The target is a bacterial DJ-1/PfpI family protein; the sequence shown may be one domain of it: MKKTAVLIYESYCNFEISVALEGLALKNKEIVVFAKRKDLFKSEEGLTVSPDKSIDEIIIDEYDSLLLPGATDIRSAIEDKDILNFIKNLKIK

The starting binder is an antibody Fv, with heavy chain HC and light chain LC each numbered sequentially: VH: QVQLVESGGGVVQPGRSLRLSCAASGFTFSDYFMHWVRQAPGKGLEWVAIILADIDVSYYADSVKGRFTISRDNSKNTLHLQMNSLRAEDTAIYYCAREDFDLDLLTNNGDMDVWGQGTTVTVSS VL: QSVLTQPPSVSEAPRQRVTISCSGSSSNIRRYNVNWYQQFPGKAPKLLIYYNDDRPSGVSDRFSGSKSGTSASLAISGLQSEDEAYYYCAALDSSTAADVFGGGTKLTVL

Co-folded model of the target and the binder:
Amino acid sequence: MKKTAVLIYESYCNFEISVALEGLALKNKEIVVFAKRKDLFKSEEGLTVSPDKSIDEIIIDEYDSLLLPGATDIRSAIEDKDILNFIKNLKIK
Amino acid sequence: QVQLVESGGGVVQPGRSLRLSCAASGFTFSDYFMHWVRQAPGKGLEWVAIILADIDVSYYADSVKGRFTISRDNSKNTLHLQMNSLRAEDTAIYYCAREDFDLDLLTNNGDMDVWGQGTTVTVSS
Amino acid sequence: QSVLTQPPSVSEAPRQRVTISCSGSSSNIRRYNVNWYQQFPGKAPKLLIYYNDDRPSGVSDRFSGSKSGTSASLAISGLQSEDEAYYYCAALDSSTAADVFGGGTKLTVL
Repeated sequence: MKKTAVLIYESYCNFEISVALEGLALKNKEIVVFAKRKDLFKSEEGLTVSPDKSIDEIIIDEYDSLLLPGATDIRSAIEDKDILNFIKNLKIK
Repeated sequence: QVQLVESGGGVVQPGRSLRLSCAASGFTFSDYFMHWVRQAPGKGLEWVAIILADIDVSYYADSVKGRFTISRDNSKNTLHLQMNSLRAEDTAIYYCAREDFDLDLLTNNGDMDVWGQGTTVTVSS
Repeated sequence: QSVLTQPPSVSEAPRQRVTISCSGSSSNIRRYNVNWYQQFPGKAPKLLIYYNDDRPSGVSDRFSGSKSGTSASLAISGLQSEDEAYYYCAALDSSTAADVFGGGTKLTVL
């Protein structure tokens, strides 16, 4: 079973992905959290979250889905070329 | 019919400038990421620049950074490439191409799926 | 030098199957999706395959893409004379932070 990639970034909204994360957990779907760097990030709600991998470590063929916090929030994130390229390369169903 | 038509190519001396245009028709131009890709005589394809839909963001290949500027005018359905400080190695056919990536749905519906026929730029003394 | 390596040419008889290879590295093909473009002499490129193995509308199912490790392949079955063209693979490359194209392969149908 291929994995789900979850992209986080500074000030992302946990609420927007929380229901999807619960659904994936109930189906025993493996989740891997990515960020620009392997640093600690603050969510919009004030949670401190550590990614599993940096986006540079992705091997696209291991993943069949991408979970992103809200499309409107992502527009500021894709002002980073590496994040844009990460998103564009994942096969989303 | 979906169509892209480039114009503005020509013969120029090194150090001069050219401005390329790409006229789009048959689709909602403002929804698409737009690219320039070039091909030197007898050589393969080289990506040059991208301009995103919806937001004012552009990216460039290292070989053209600081010299070339990609821009778009959605009211006229046109894409532009301003080429300054031209060099002999910029000699190529320049293609515009569209990319269908939906920022709201985050879906890739194809890479560069529609291309123009190209316009030729020759930089020589 | 192209980061993605393709044979300069391949040839095969009509109605046969041919494969075109694209060799890359862990900074491109292993990590990211591969696309393929067809280009007839004097014409613009045409998207043939994206996302490793997806075909745009209007592309014959005689064309198929595949990927394993750091290599990708374009397969063409039932070869026809109208398949004579140049074929380019493309992928994002993390070391150059840019899209890169292979050097191209000329297909000749004997």

The structures here are computer predictions, and so are the effects on binding read from their interfaces; nothing has been measured.

## Mutant 1: HC D54V/HC N108Y/LC L92I

Three loops change at once. In CDR-H2, HC D54 forms a salt bridge with target R75. In CDR-H3, the side chain of HC N108 hydrogen-bonds to the backbone of target K88. In CDR-L3, LC L92 packs against target N85.

Together the swaps are predicted to boost binding, so all three carry forward into the running best. V54 now packs against R75 instead of pairing with its charge, Y108 makes only slight contact with K88, and I92 keeps the packing on N85. Two polar contacts are gone, so the contacts alone don't explain the gain. One likely reason the loss is tolerated is that HC D104 still offers R75 a negative partner. Nothing here separates the three swaps.

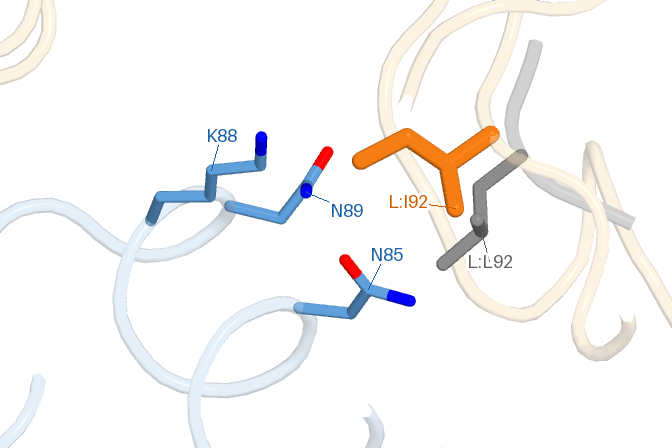
LC L92I beside target N85, K88 and N89, with the old side chain in gray, the new one in orange and the target's residues in blue. Throughout, dashed lines are the polar contacts of just the one model drawn; some don't hold up in repeat predictions, and the text doesn't count them.

## Mutant 2: LC D54L

This single swap is in CDR-L2, at the edge of the site. LC D54 forms a salt bridge with target K91, in a loop near the end of the target chain.

Predicted binding is diminished by a large margin, and the running best stays as it was. The model finds no placement of this mutant that can be trusted, so there are no new contacts to read. The likely problem is charge: leucine is neutral and can't pair with a lysine.

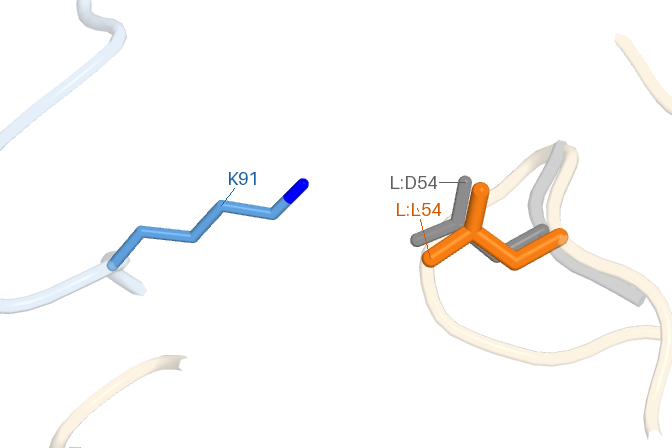
LC D54L near target K91, with the mutant laid onto the earlier design's pose.

## Mutant 3: LC R31Y/LC Y32A/LC Y51L

These swaps cover two light-chain loops. In CDR-L1, R31 packs on target D56 and I58, and Y32 packs on N85 and N89. In CDR-L2, Y51 packs on N89 and K91, while its side chain hydrogen-bonds to the backbone of L90.

The combination is predicted to diminish binding greatly, and it is not kept. Again no reliable pose emerges. Losing two aromatic rings probably removes much of the packing surface, but the trial can't say which swap costs most.

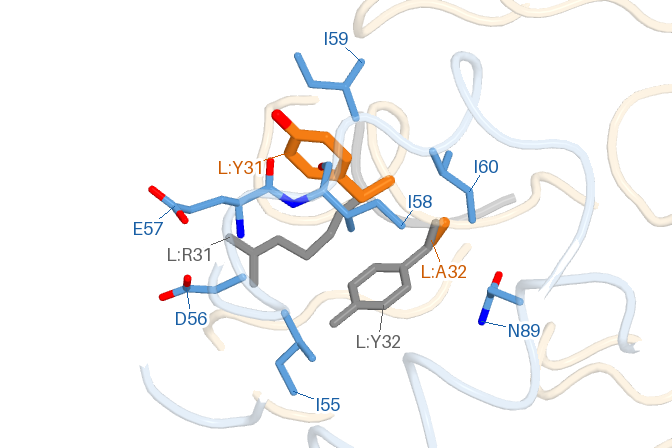
LC R31Y and LC Y32A near target I55, D56, E57, I58, I59, I60 and N89, with the mutant laid onto the earlier design's pose.

## Mutant 4: LC D93I

LC D93 sits in CDR-L3 and makes only a light contact with target N85. The swap trades a charged side chain for a greasy one.

Despite that modest contact, the predicted loss of binding is large, and the running best is unchanged. I93 touches N85 just as lightly. Elsewhere, HC F101 stops packing on K88 while HC F33 starts to, LC Y32 lets go of N85, and the LC R31 side chain trades packing on I58 for a hydrogen bond to its backbone. These shifts suggest a disturbed fit, but they don't explain a drop of this size.

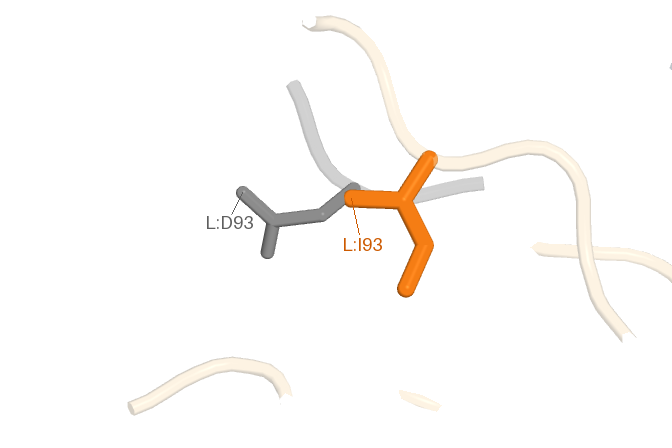
LC D93I, with no target residue close enough to be drawn.

## Mutant 5: HC V54Q/HC L106I/LC Y32A

HC V54, in CDR-H2, packs on target R75. HC L106, in CDR-H3, packs on I92. LC Y32 packs on N85 and N89, and here it becomes alanine again, in new company.

Binding is predicted to fall sharply, so none of the three is carried forward. Q54 only grazes R75. I106 does well locally, packing on both A71 and I92. A32 is left with faint contacts to I60 and N89. Alanine has no ring to lay against N85, which may account for part of the loss, though the swaps can't be told apart.

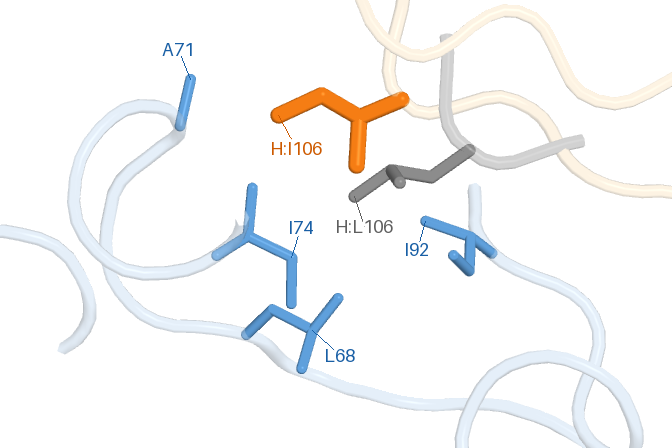
HC L106I near target L68, A71, I74 and I92.

## Mutant 6: HC Y108N/HC N109D

Both positions are near the tip of CDR-H3. Y108 contacts target K88 only lightly, and N109 has no lasting contact with the target. The first swap restores the starting residue at 108.

This pair is predicted to diminish binding, and the running best holds. N108 touches K88 weakly, without the hydrogen bond it made in the starting design, and D109 still contacts nothing steadily. The larger change is nearby: HC D104 loses its salt bridge with R75, a plausible part of the cost. In CDR-L3, LC T96 also loses its backbone hydrogen bond to N85.

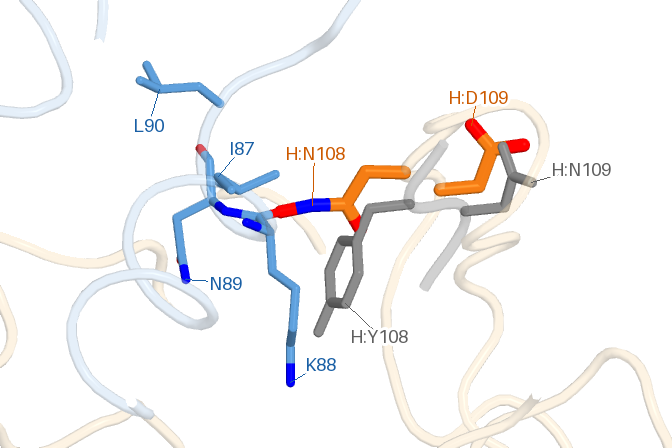
HC Y108N and HC N109D near target I87, K88, N89 and L90.

## Mutant 7: LC S94A

LC S94, in CDR-L3, uses its own backbone to hydrogen-bond to target K81. The swap removes only a small hydroxyl group.

The mutant is predicted to bind less well than the running best, which remains in place. A94 has no steady contact with the target. LC A97 picks up backbone hydrogen bonds to K81 and N85, while T96 loses its own to N85. Alanine has a backbone too, so the lost bond probably reflects a shift in the loop; the contacts don't show what causes it.

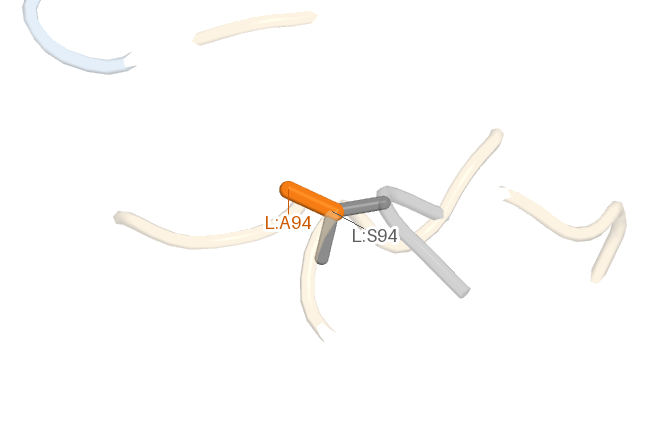
LC S94A, with no target residue close enough to be drawn.

## Mutant 8: LC Y51W

This swap returns to CDR-L2, where Y51 packs on target N89 and K91 and its side chain hydrogen-bonds to the backbone of L90. Tryptophan is larger but lacks tyrosine's hydroxyl.

Binding is predicted to improve, and W51 joins the running best. The hydrogen bond to L90 is gone, but W51 now packs on N89, L90 and K91 together. The wider aromatic surface likely repays the lost polar contact, and since this is a single swap, the gain belongs to it.

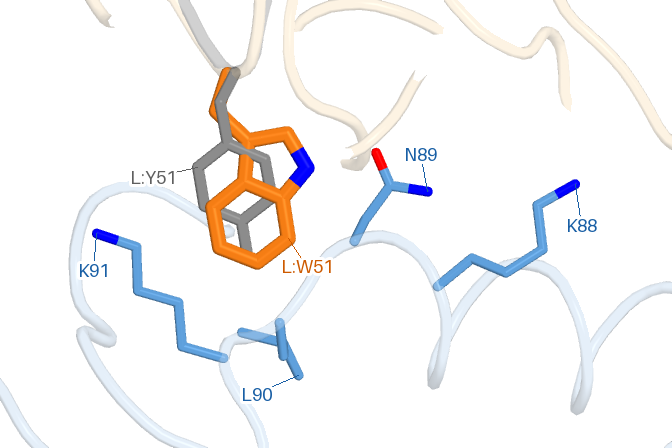
LC Y51W near target K88, N89, L90 and K91.

## Mutant 9: HC Y59D/LC R30L/LC I92R

HC Y59, in CDR-H2, packs on target K81, and its side chain hydrogen-bonds to the backbone of E79 and K81. LC R30 packs on I59 and shares a backbone-to-backbone hydrogen bond with I60. LC I92 packs on N85.

The three swaps together are predicted to diminish binding severely, and they are dropped. No dependable pose is found. Aspartate has no ring to pack on K81, which may contribute, but any of the three could be responsible.

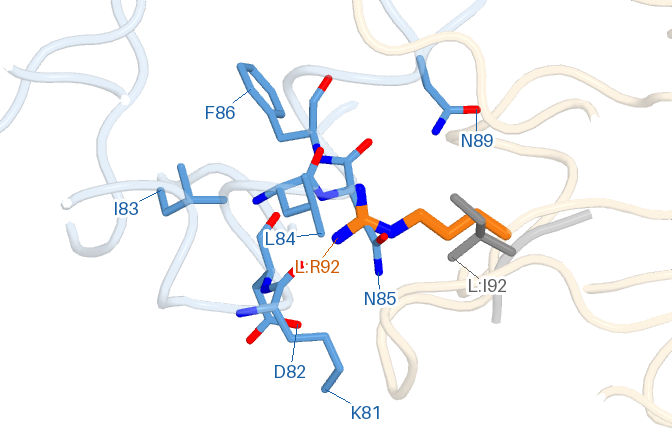
LC I92R near target K81, D82, I83, L84, N85, F86 and N89, with the mutant laid onto the earlier design's pose.

## Mutant 10: HC I50P

HC I50 lies at the start of CDR-H2 and has only a slight contact with target K88. The swap introduces proline, whose ring restricts the backbone.

A large predicted drop in binding follows, and the running best is kept. P50 loses the contact with K88. Across the interface, LC S94 and T96 lose their backbone hydrogen bonds to K81 and N85, while A97 gains one to N85. Proline's rigidity may disturb the shape of the loop, since the lost K88 contact looks too small to matter this much.

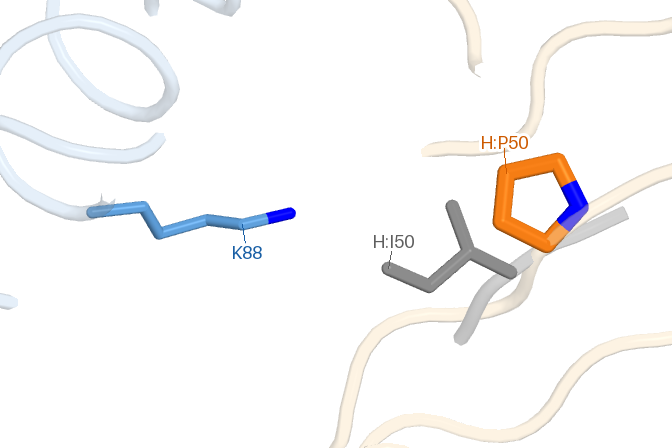
HC I50P near target K88.

## Mutant 11: HC Y59L

Here HC Y59 changes alone. It is the CDR-H2 tyrosine that packs on target K81 and whose side chain hydrogen-bonds to the backbone of E79 and K81.

Predicted binding is again far weaker, and the tyrosine stays. The mutant yields no believable pose. Leucine is greasy but has no polar group, so it can't make either hydrogen bond, a likely reason for the loss.

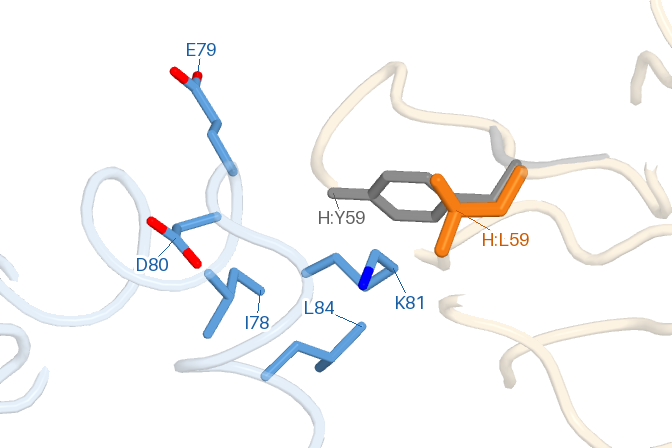
HC Y59L near target I78, E79, D80, K81 and L84, with the mutant laid onto the earlier design's pose.

## Mutant 12: HC E99S/LC S95L

HC E99, in CDR-H3, forms a salt bridge with target K88. LC S95, in CDR-L3, is only in light contact with K81.

This pair is predicted to diminish binding by a wide margin, leaving the running best untouched. The prediction gives no pose worth interpreting. Serine has no charge to offer K88, which probably hurts, but the effect of S95L can't be separated.

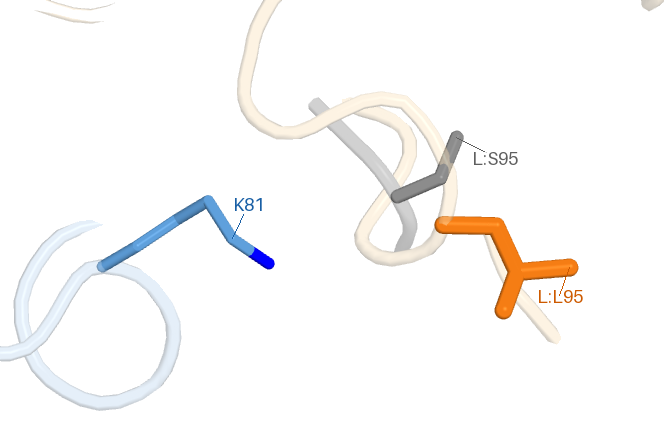
LC S95L near target K81, with the mutant laid onto the earlier design's pose.

## Mutant 13: LC Y32F/LC T96D

LC Y32 packs on target N85 and N89 from CDR-L1. LC T96, in CDR-L3, hydrogen-bonds to N85 through its backbone.

The pair is predicted to boost binding, and both swaps enter the running best. F32 still packs on N85 but no longer on N89, D96 keeps the backbone hydrogen bond, and HC L106 stops packing on I92. Phenylalanine keeps the aromatic ring, which may be why the change is tolerated. The contacts are slightly fewer, however, so they don't explain the gain or show which swap brings it.

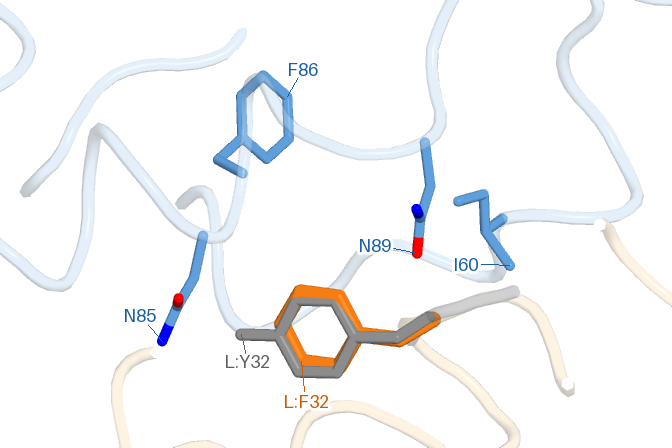
LC Y32F near target I60, N85, F86 and N89.

## Mutant 14: HC Y59K/LC R31W

HC Y59 still packs on target K81, with its side chain hydrogen-bonded to the backbone of E79 and K81. LC R31 packs on D56 and I58.

Together these swaps are predicted to cause a large loss of binding, and neither is kept. No credible pose results. Lysine would bring a positive charge close to K81, also positive, so repulsion is a reasonable suspicion; the share due to R31W is unknown.

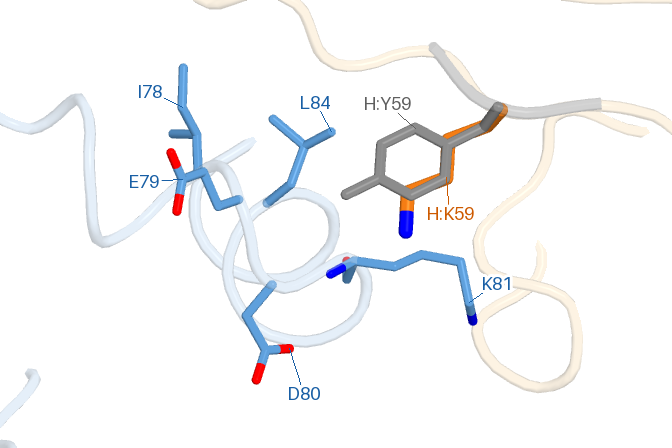
HC Y59K near target I78, E79, D80, K81 and L84, with the mutant laid onto the earlier design's pose.

## Mutant 15: HC I55V/LC W51Y

HC I55, in CDR-H2, packs on target R75, I78 and E79. LC W51 packs on N89, L90 and K91, and this swap takes it back to tyrosine.

Binding is predicted to diminish, so isoleucine and tryptophan remain. V55 keeps R75 and I78 but loses E79, which HC V57 picks up. Y51 packs only on K91, without its earlier hydrogen bond to L90, and HC Y108 gains packing on K88. Both new side chains are smaller and cover less of the target, a likely shared cause.

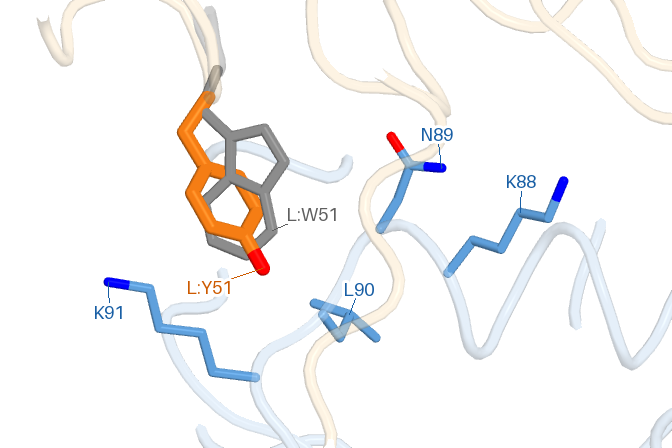
LC W51Y near target K88, N89, L90 and K91.

## Mutant 16: HC Y59R/HC E99D/LC F32L

HC Y59 has the same contacts with target E79 and K81 as before. HC E99 pairs with K88, and LC F32 packs on N85.

The outcome is a severe predicted loss of binding, and the running best stands. The model offers no pose to rely on. Arginine, like lysine, would put positive charge near K81, a possible factor. The shorter acid at 99 and the missing ring at 32 may matter as well.

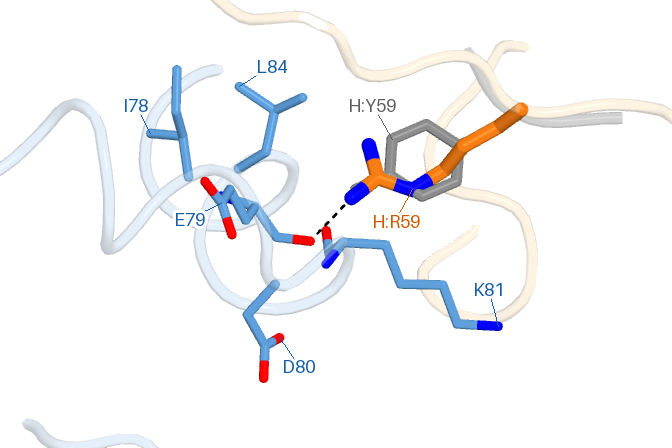
HC Y59R near target I78, E79, D80, K81 and L84.

## Mutant 17: LC S94T

LC S94 hydrogen-bonds to target K81 through its backbone. Threonine keeps the hydroxyl and adds a methyl group.

Even this small swap is predicted to diminish binding, and serine is retained. T94 keeps the hydrogen bond to K81, and HC L106 regains its packing on I92. The contacts therefore give no reason for the decline.

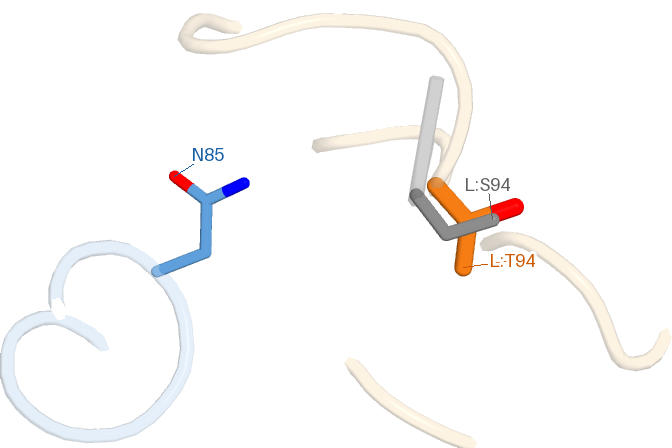
LC S94T near target N85.

## What this target wants from a binder

The overall best is mutant 13, with a large predicted improvement over the start. It carries HC D54V and N108Y, and LC Y32F, Y51W, L92I and T96D: VH: QVQLVESGGGVVQPGRSLRLSCAASGFTFSDYFMHWVRQAPGKGLEWVAIILAVIDVSYYADSVKGRFTISRDNSKNTLHLQMNSLRAEDTAIYYCAREDFDLDLLTYNGDMDVWGQGTTVTVSS VL: QSVLTQPPSVSEAPRQRVTISCSGSSSNIRRFNVNWYQQFPGKAPKLLIYWNDDRPSGVSDRFSGSKSGTSASLAISGLQSEDEAYYYCAAIDSSDAADVFGGGTKLTVL

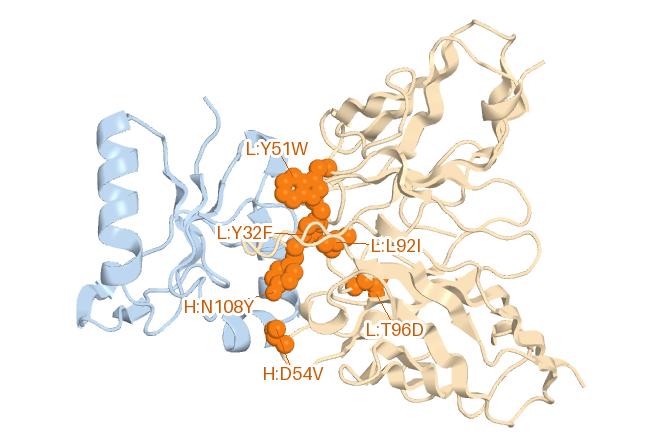
The whole final complex, with the target in pale blue, the binder in pale orange and the side chains that differ from the start as orange spheres.

The predictions favor a binder that meets the target's lysines with acids and aromatic rings. At HC 59 they favor tyrosine, which packs on K81 and hydrogen-bonds to the backbone beside it. Leucine alone is costly there, and aspartate, lysine and arginine all appear in mutants that fail badly, though always with other swaps.

Acids facing lysines look worth keeping. LC D54, opposite K91, has clear support from a single swap. HC E99, opposite K88, has weaker support, because both of its replacements came with other changes.

At LC 51, a broad aromatic side chain suits the N89–K91 stretch, with tryptophan favored over tyrosine. LC 32 also seems to want a ring against N85: phenylalanine is in the best design, while alanine and leucine appear only in combinations that lose heavily. At HC 54 and 55, greasy side chains that pack around R75 look suitable, though no single swap proves it.

The predictions also advise caution where contacts are slight. LC S94 tolerates neither alanine nor threonine well, LC D93 resists isoleucine, and HC I50 resists proline. A residue that barely meets the target can still matter to the fit.